Designing a Minibinder for Co-chaperone HscB

The target is the co-chaperone protein HscB from Candidatus Deianiraea vastatrix.

Target sequence: MFGLKADYEIDYSVLEANFAQLSMQFHPDNFEKKDEIFAATLKIMEINQGYEILKNDIKRGKYLLKMLANIDIESDKNIKPDMDFLELVLSLSEAFSKSKNEDEILGYIGQYDVLLRQAFKDGNFALFAKYLLCKIYLSSIIEHQK

Starting binder sequence: SLEAAIEEFEARLAQQNAQALNIIRLLLEVDDDDEEGIAAIKKQNQNLFSDVKQTYQDFRKALAAQ

This is the structural model for those sequences.
Amino acid sequence: MFGLKADYEIDYSVLEANFAQLSMQFHPDNFEKKDEIFAATLKIMEINQGYEILKNDIKRGKYLLKMLANIDIESDKNIKPDMDFLELVLSLSEAFSKSKNEDEILGYIGQYDVLLRQAFKDGNFALFAKYLLCKIYLSSIIEHQK
Amino acid sequence: SLEAAIEEFEARLAQQNAQALNIIRLLLEVDDDDEEGIAAIKKQNQNLFSDVKQTYQDFRKALAAQ
């Protein structure tokens, strides 16, 4: 499996290096039998799928919360946005349904990305989880109302 | 740009997955005692691995240029 990065912000150089290291473990010069070739080929596909998970910011954030803090934001009912944020989401959702202009929503997502990086750096995983949930809400406006 | 380097990297990964699926199909079709057929498939796997290695080297170089 691709190595876990303990930082929310993706460093593509580190990701590339870890991915390359895992791929080198299955060098084809070591393979003569049909089953060995099959396993090596499947491993290439598994590593590429692991890259897809790690490059997705929300999937990576959920993974890190579960592994580092044992937090599952989808099932923990104590993790919820503030009322002021929910009012913002409703306003943005209404505006997006009319204009289909995602720029304002992407602006708020960018602000939450800054907050997410800081909360992770501070080790404040409760706050990180709250901000990640907020990012999920904002992203869903675009995803569900195209 | 970083975005262009990532797009090229991802496009090459997708191509490699298609090549891997083709290799898997050939392995399912080849007889276990067809030594020449297995060797030809092994060569395709070696070429795939070489392409994967080159893809990471190219991506690392592109990242360094950013």

Every structure and outcome here is computed, so each verdict reflects a predicted interface rather than a laboratory measurement.

Problem 1. The starting binder, our first parent sequence, has no reliably modelled position on the target, so none of its residues has known contacts. What does F49Y, which adds a hydroxyl to a ring in the binder's second helix, do?

Solution. Predicted binding is unchanged. The placement stays uncertain, and the parent sequence is kept.

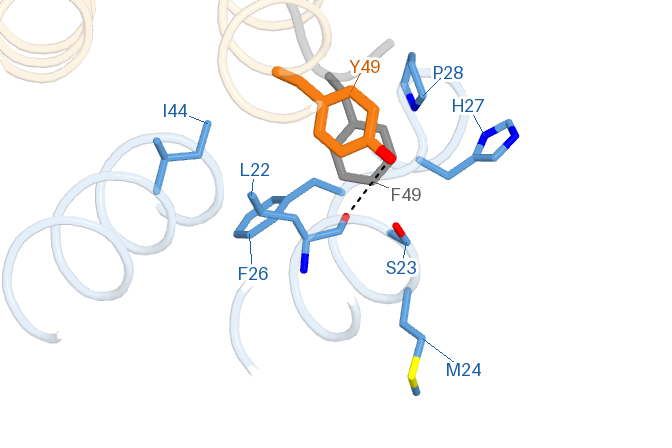
F49Y near target residues F26, H27 and P28, with the old side chain in gray, the new one in orange and the target's residues in blue. Dashes in these pictures mark polar contacts in a single prediction; the discussion ignores those that don't recur across predictions.

Problem 2. Binder Y56, also in the second helix, has no established partner. What happens when Y56T replaces its ring with a small, branched, polar side chain?

Solution. The calculation has no preference. The binder still finds no definite site, and Y56 stays.

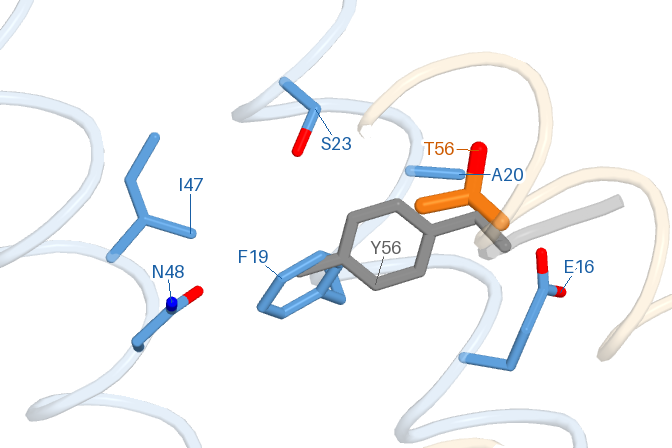
Y56T with target residues F19, A20 and S23.

Problem 3. V30Y puts a ring in the binder's loop, and N45M puts a flexible, nonpolar side chain in its second helix. Neither original residue has dependable contacts. How does the pair fare?

Solution. The double mutant is predicted to bind about as well as the parent sequence. Its position is just as doubtful, and neither mutation is kept.

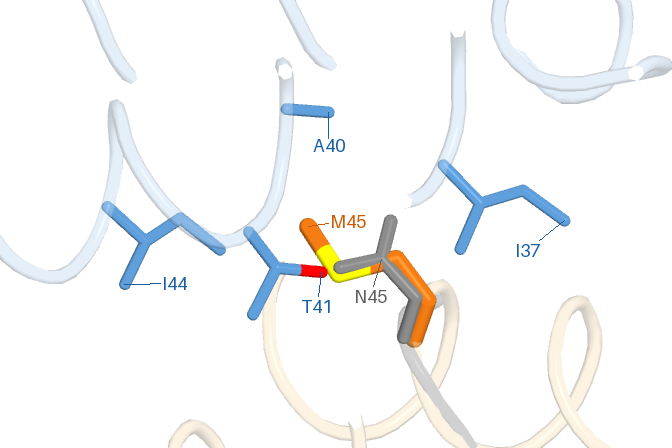
N45M with target residues I37, A40, T41 and I44.

Problem 4. L28E trades a leucine in the binder's first helix, with no assignable contacts, for a negative charge. What follows?

Solution. The mutation is computed to be neutral. With the binder still unplaced, this says little about what position 28 needs, and the leucine remains.

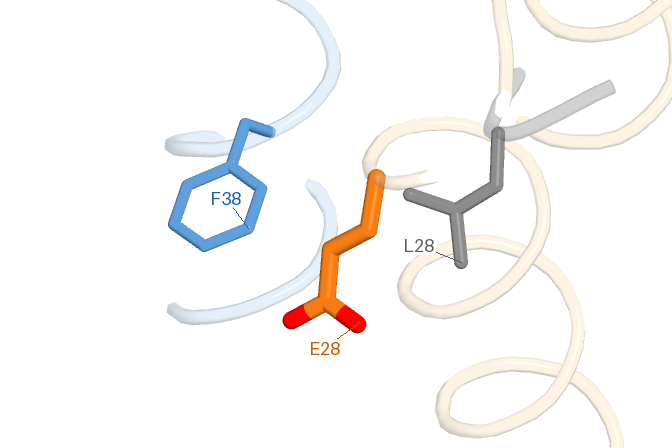
L28E beside target F38.

Problem 5. Binder F59 lies late in the second helix, its partners unknown. How does F59K, from an aromatic ring to a positive charge, compare?

Solution. F59K is a poorer predicted binder and is dropped. Neither version docks convincingly, so contacts cannot explain the difference.

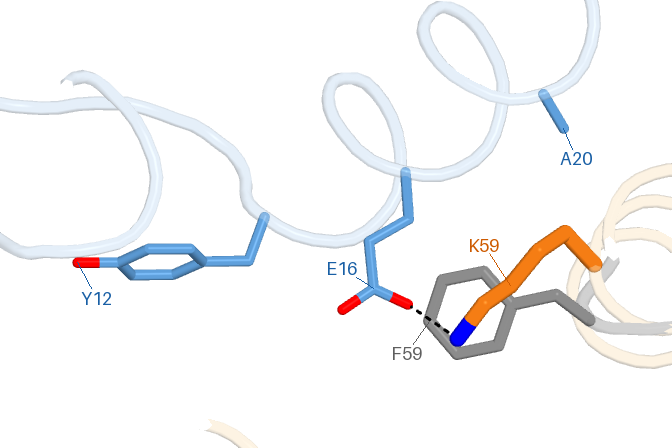
F59K with target residues Y12, E16 and A20.

Problem 6. L63V shortens a nonpolar side chain near the end of the binder's second helix, again without known partners. Does it matter?

Solution. Predicted binding stays about level. No trustworthy arrangement emerges, and L63 is retained.

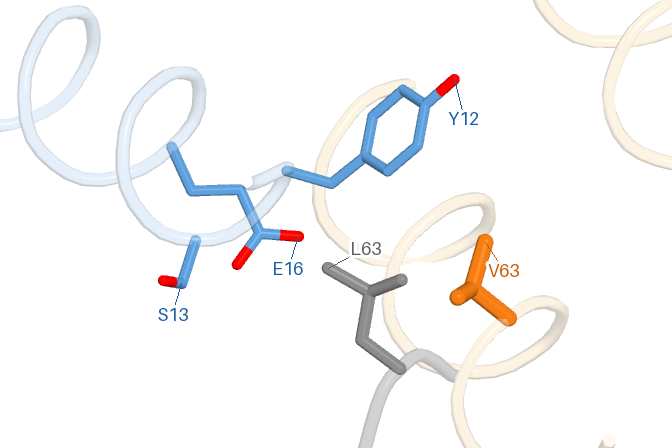
L63V with target residues Y12, S13 and E16.

Problem 7. Back at binder Y56, still without defined contacts, what does the long, positively charged side chain of Y56R bring?

Solution. Like threonine, arginine is neither favored nor disfavored by the calculation. The docking remains unresolved, and the parent sequence stands.

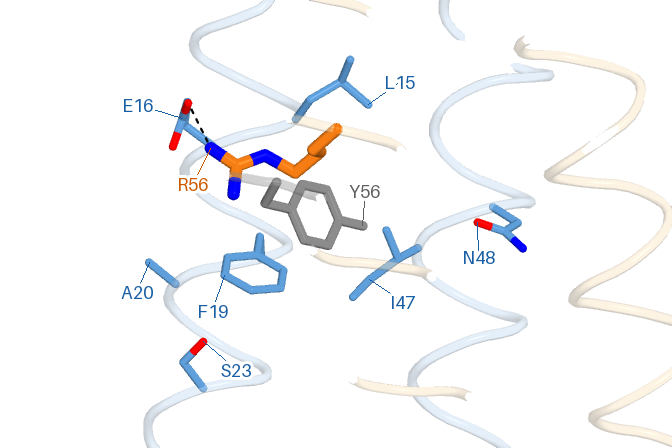
Y56R with target residues E16, F19 and S23.

Problem 8. Binder N45 is a small polar residue in the second helix with no identified partner. What is the effect of N45Y?

Solution. N45Y is a better predicted binder and becomes the parent sequence. The binder now takes a definite position, with Y45 resting against target P28, F31, I37, A40 and I44 and hydrogen bonding to the backbone of target F26. Tyrosine probably suits this largely nonpolar pocket because its ring fills the space while its hydroxyl reaches a polar backbone group. Methionine, tried alongside V30Y, offers neither ring nor hydroxyl.

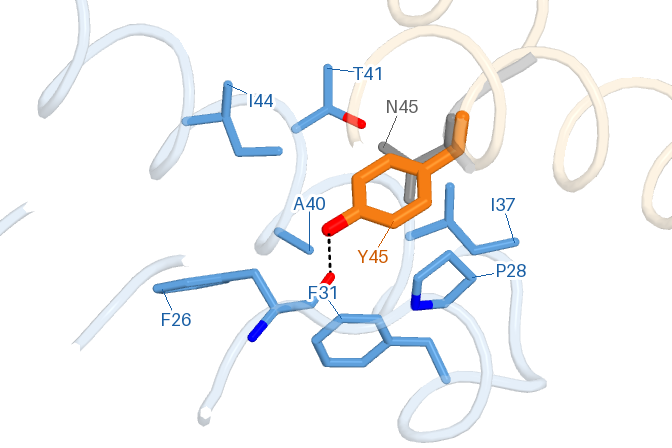
N45Y among target residues F26, P28, F31, I37, A40 and I44.

Problem 9. Binder F9, in the first helix, lies against target L15. What comes of enlarging its ring with F9W?

Solution. Predicted binding is essentially unchanged, so F9 stays. The tryptophan keeps target L15 and adds I10, and binder Q16 gains a hydrogen bond to target N48. However, binder F49, Y56 and Q57 lose contact with target F26, N18 and F19, respectively. The gains and losses may simply cancel.

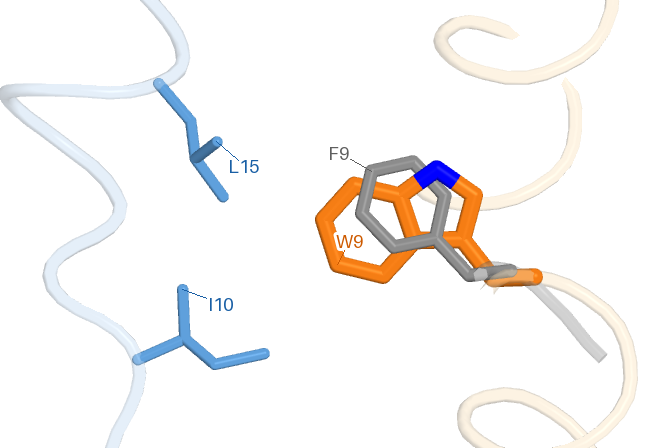
F9W with target residues I10 and L15.

Problem 10. In the docked parent sequence, binder Y56 leans on target L15, N18 and F19. How does Y56Q, a slimmer polar side chain, perform?

Solution. Predicted binding is improved, and Y56Q joins N45Y in the parent sequence. Of the old partners, Q56 keeps only F19. The binder shifts, bringing its F9 and E10 against target Y51, and E10 against target K55, while a few contacts elsewhere lapse. The benefit may come from this reseating. Threonine and arginine also removed the ring, to no effect, but they were tried before Y45 held the binder in place.

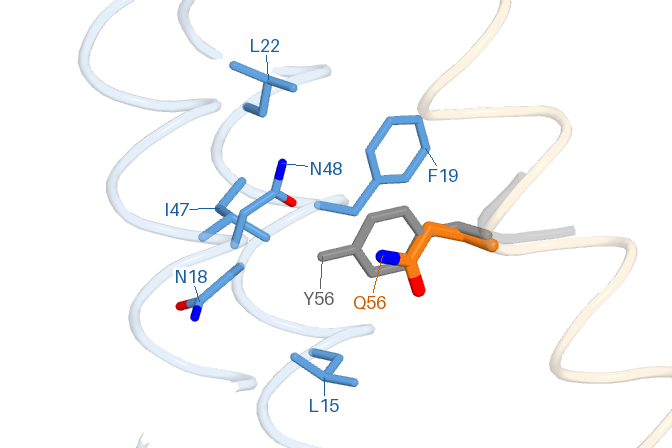
Y56Q with target residues L15, N18 and F19.

Problem 11. Binder Y45 now touches target P28, F31, A40, T41 and I44 and hydrogen bonds to the F26 backbone. What does the purely nonpolar side chain of Y45L do there?

Solution. Y45L is disfavored by the calculation, and the tyrosine is kept. Leucine contacts target F31, I37, A40 and T41, but misses P28 and I44 and cannot make the hydrogen bond. Binder K42 also loses its hydrogen bond to the target P28 backbone. Nonpolar character alone seems insufficient, and the pocket appears to reward tyrosine's reach and polar tip.

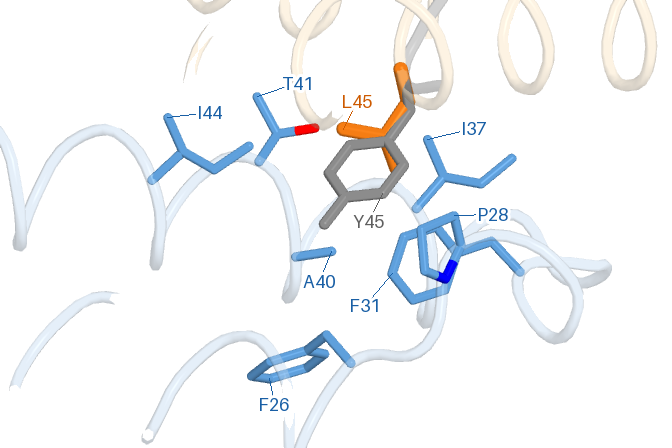
Y45L among target residues F26, P28, F31, I37, T41 and I44.

Problem 12. In the binder's second helix, Q46 touches target P28, and F49 spreads across target L22, S23, H27 and P28. What happens with Q46V and F49N together?

Solution. The pair is computed to be unfavorable and is discarded. V46 still meets P28, while N49 gives up the ring's broad contact for hydrogen bonds to the backbone of target L22 and F26. Those bonds may not repay the lost surface, although the two mutations are not tested separately.

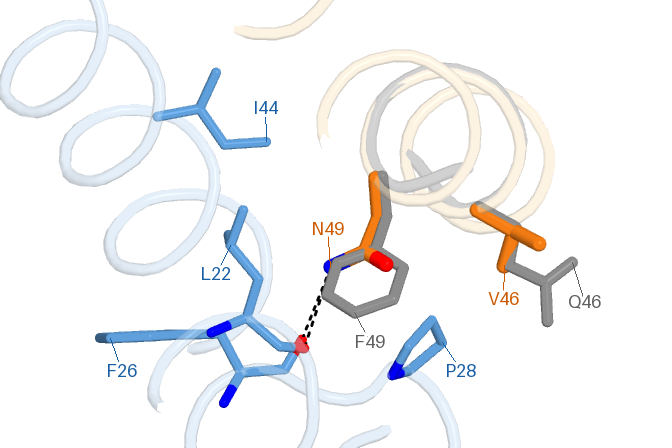
F49N and Q46V with target residues L22, F26, P28 and I44.

Problem 13. Binder L48, in the second helix, sits against target I44. What is the result of the bulkier L48F?

Solution. Predicted binding is reduced, so leucine stays. The phenylalanine reaches target T41 as well as I44, and new contacts appear elsewhere, though binder E10 leaves target Y51. The contacts do not clearly explain the decline, a reminder that touching more of the target need not help.

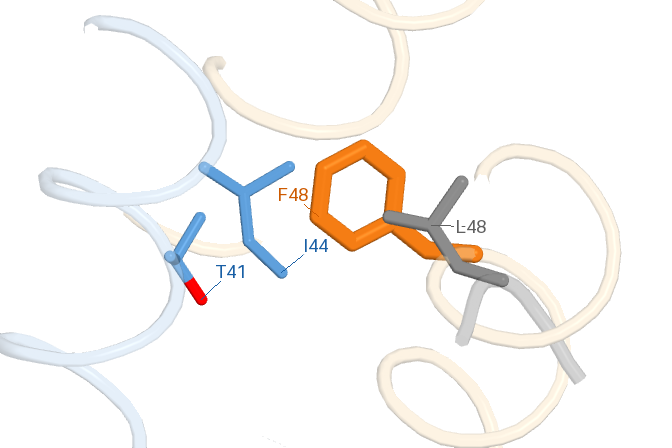
L48F with target residues T41 and I44.

Problem 14. In the binder's first helix, E3 makes no lasting contact with the target, and F9 touches target L15 and Y51. How do E3H and F9D fare together?

Solution. This is a far better predicted binder, and both mutations enter the parent sequence. D9 forms a salt bridge with target K55, replacing the one made by binder E10. Binder L2 and I6 settle onto target Y12, with I6 also meeting K55, while H3 has no steady partner. Charge pairing and closer seating of this helix plausibly explain the gain, which the larger ring of F9W did not deliver. Still, neither mutation is tested alone, so a contribution from H3 cannot be excluded.

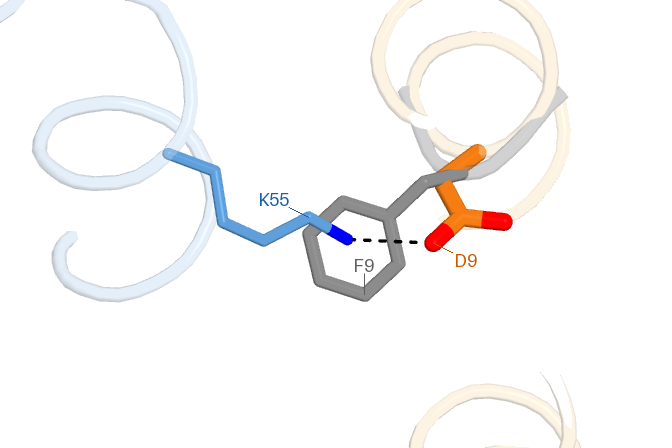
F9D beside target K55.

Problem 15. Binder I6 now nestles against target Y12 and K55. What does the polar replacement I6Q do?

Solution. I6Q is a poorer predicted binder and is set aside. The glutamine loses both partners and only grazes target N56. Binder L2 comes away from target Y12, and binder D9 moves near the like charge of target E52. A nonpolar side chain at position 6 probably helps hold this end of the helix against the tyrosine ring and the lysine's hydrocarbon stem.

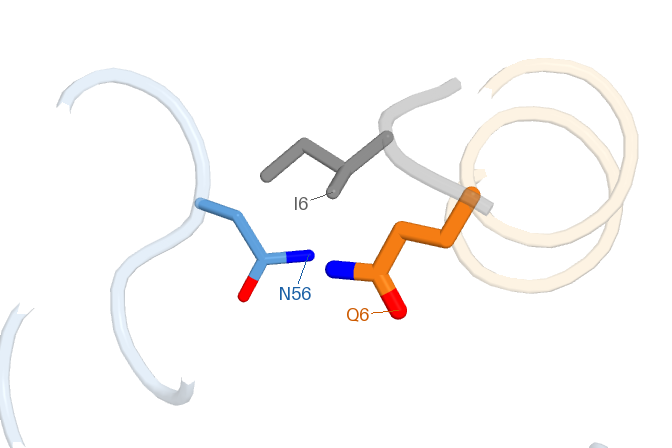
I6Q beside target N56.

Problem 16. Binder N17, in the first helix, just brushes target M45. Binder Q56 now contacts target A20 and Y51 and hydrogen bonds to S23. What follows from N17L with Q56N?

Solution. Predicted binding is sharply reduced, and neither mutation is carried forward. L17 rests on target M45, while the shorter N56 trades the S23 hydrogen bond for one to target Y51 and touches F19. Binder L2 and I6 both lose target Y12, and I6 loses K55. This loosening of the first helix may be the cost, but it cannot be assigned to either mutation.

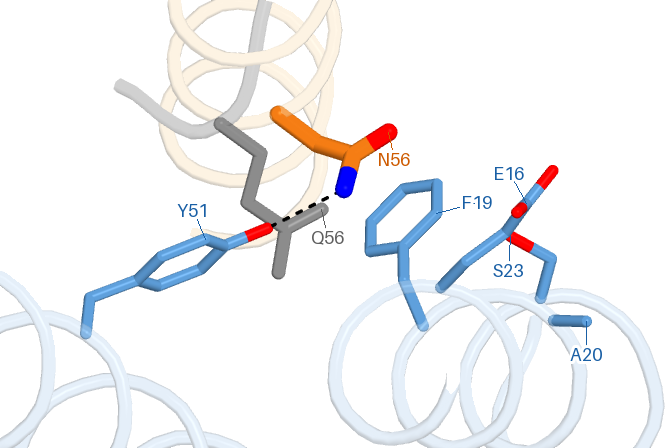
Q56N with target residues F19, A20, S23 and Y51.

Problem 17. Binder N17 has only its glancing contact with target M45, and D32, in the binder's loop, forms a salt bridge with target K34. What about N17S with D32L?

Solution. The calculation strongly disfavors the pair, and the parent sequence is kept. S17 has no consistent partner, and L32 touches K34 without pairing with its charge. The binder shifts, pulling L2 and I6 off target Y12 and breaking the salt bridge from binder E10 to target K59. The lost charge pairs may matter. So may N17, replaced in both this trial and the previous one, but neither isolates its role.

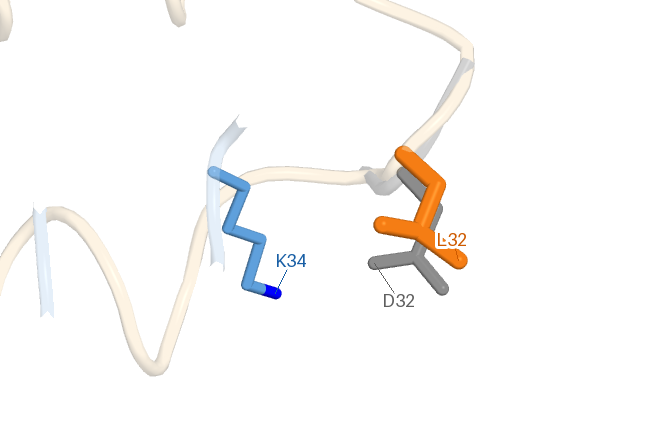
D32L beside target K34.

The best design overall comes from trial 14 and carries E3H, F9D, N45Y and Y56Q. It is a far better predicted binder than the starting sequence, with a confidently modelled interface.

Final binder sequence: SLHAAIEEDEARLAQQNAQALNIIRLLLEVDDDDEEGIAAIKKQYQNLFSDVKQTQQDFRKALAAQ

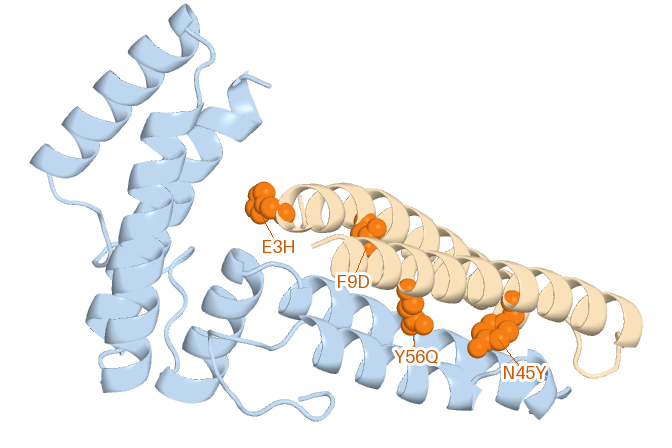
The whole final complex, with the target in pale blue, the binder in pale orange and the side chains that differ from the start as orange spheres.

What, then, does this target want? The predictions favor tyrosine at binder position 45, filling the pocket of target P28, F31, I37, A40, T41 and I44 and hydrogen bonding to the F26 backbone. Beside it, they favor leucine at 48 and, less certainly, an aromatic ring at 49. At 56 they favor glutamine, which reaches target S23 in the final model.

At the other end of the interface, they favor a nonpolar residue at binder position 6, joining L2, F59 and L63 around target Y12. The best model also pairs binder D9, E10 and D32 with target K55, K59 and K34, respectively, although those salt bridges are not tested individually.

The predictions argue against leucine at binder position 45, phenylalanine at 48, glutamine at 6 and, on weaker structural evidence, lysine at 59. They also disfavor the paired changes at 46 and 49, at 17 and 56, and at 17 and 32. Overall, they favor a binder that fills the tyrosine pocket, keeps its first helix against target Y12, and offers acidic side chains to the target's lysines.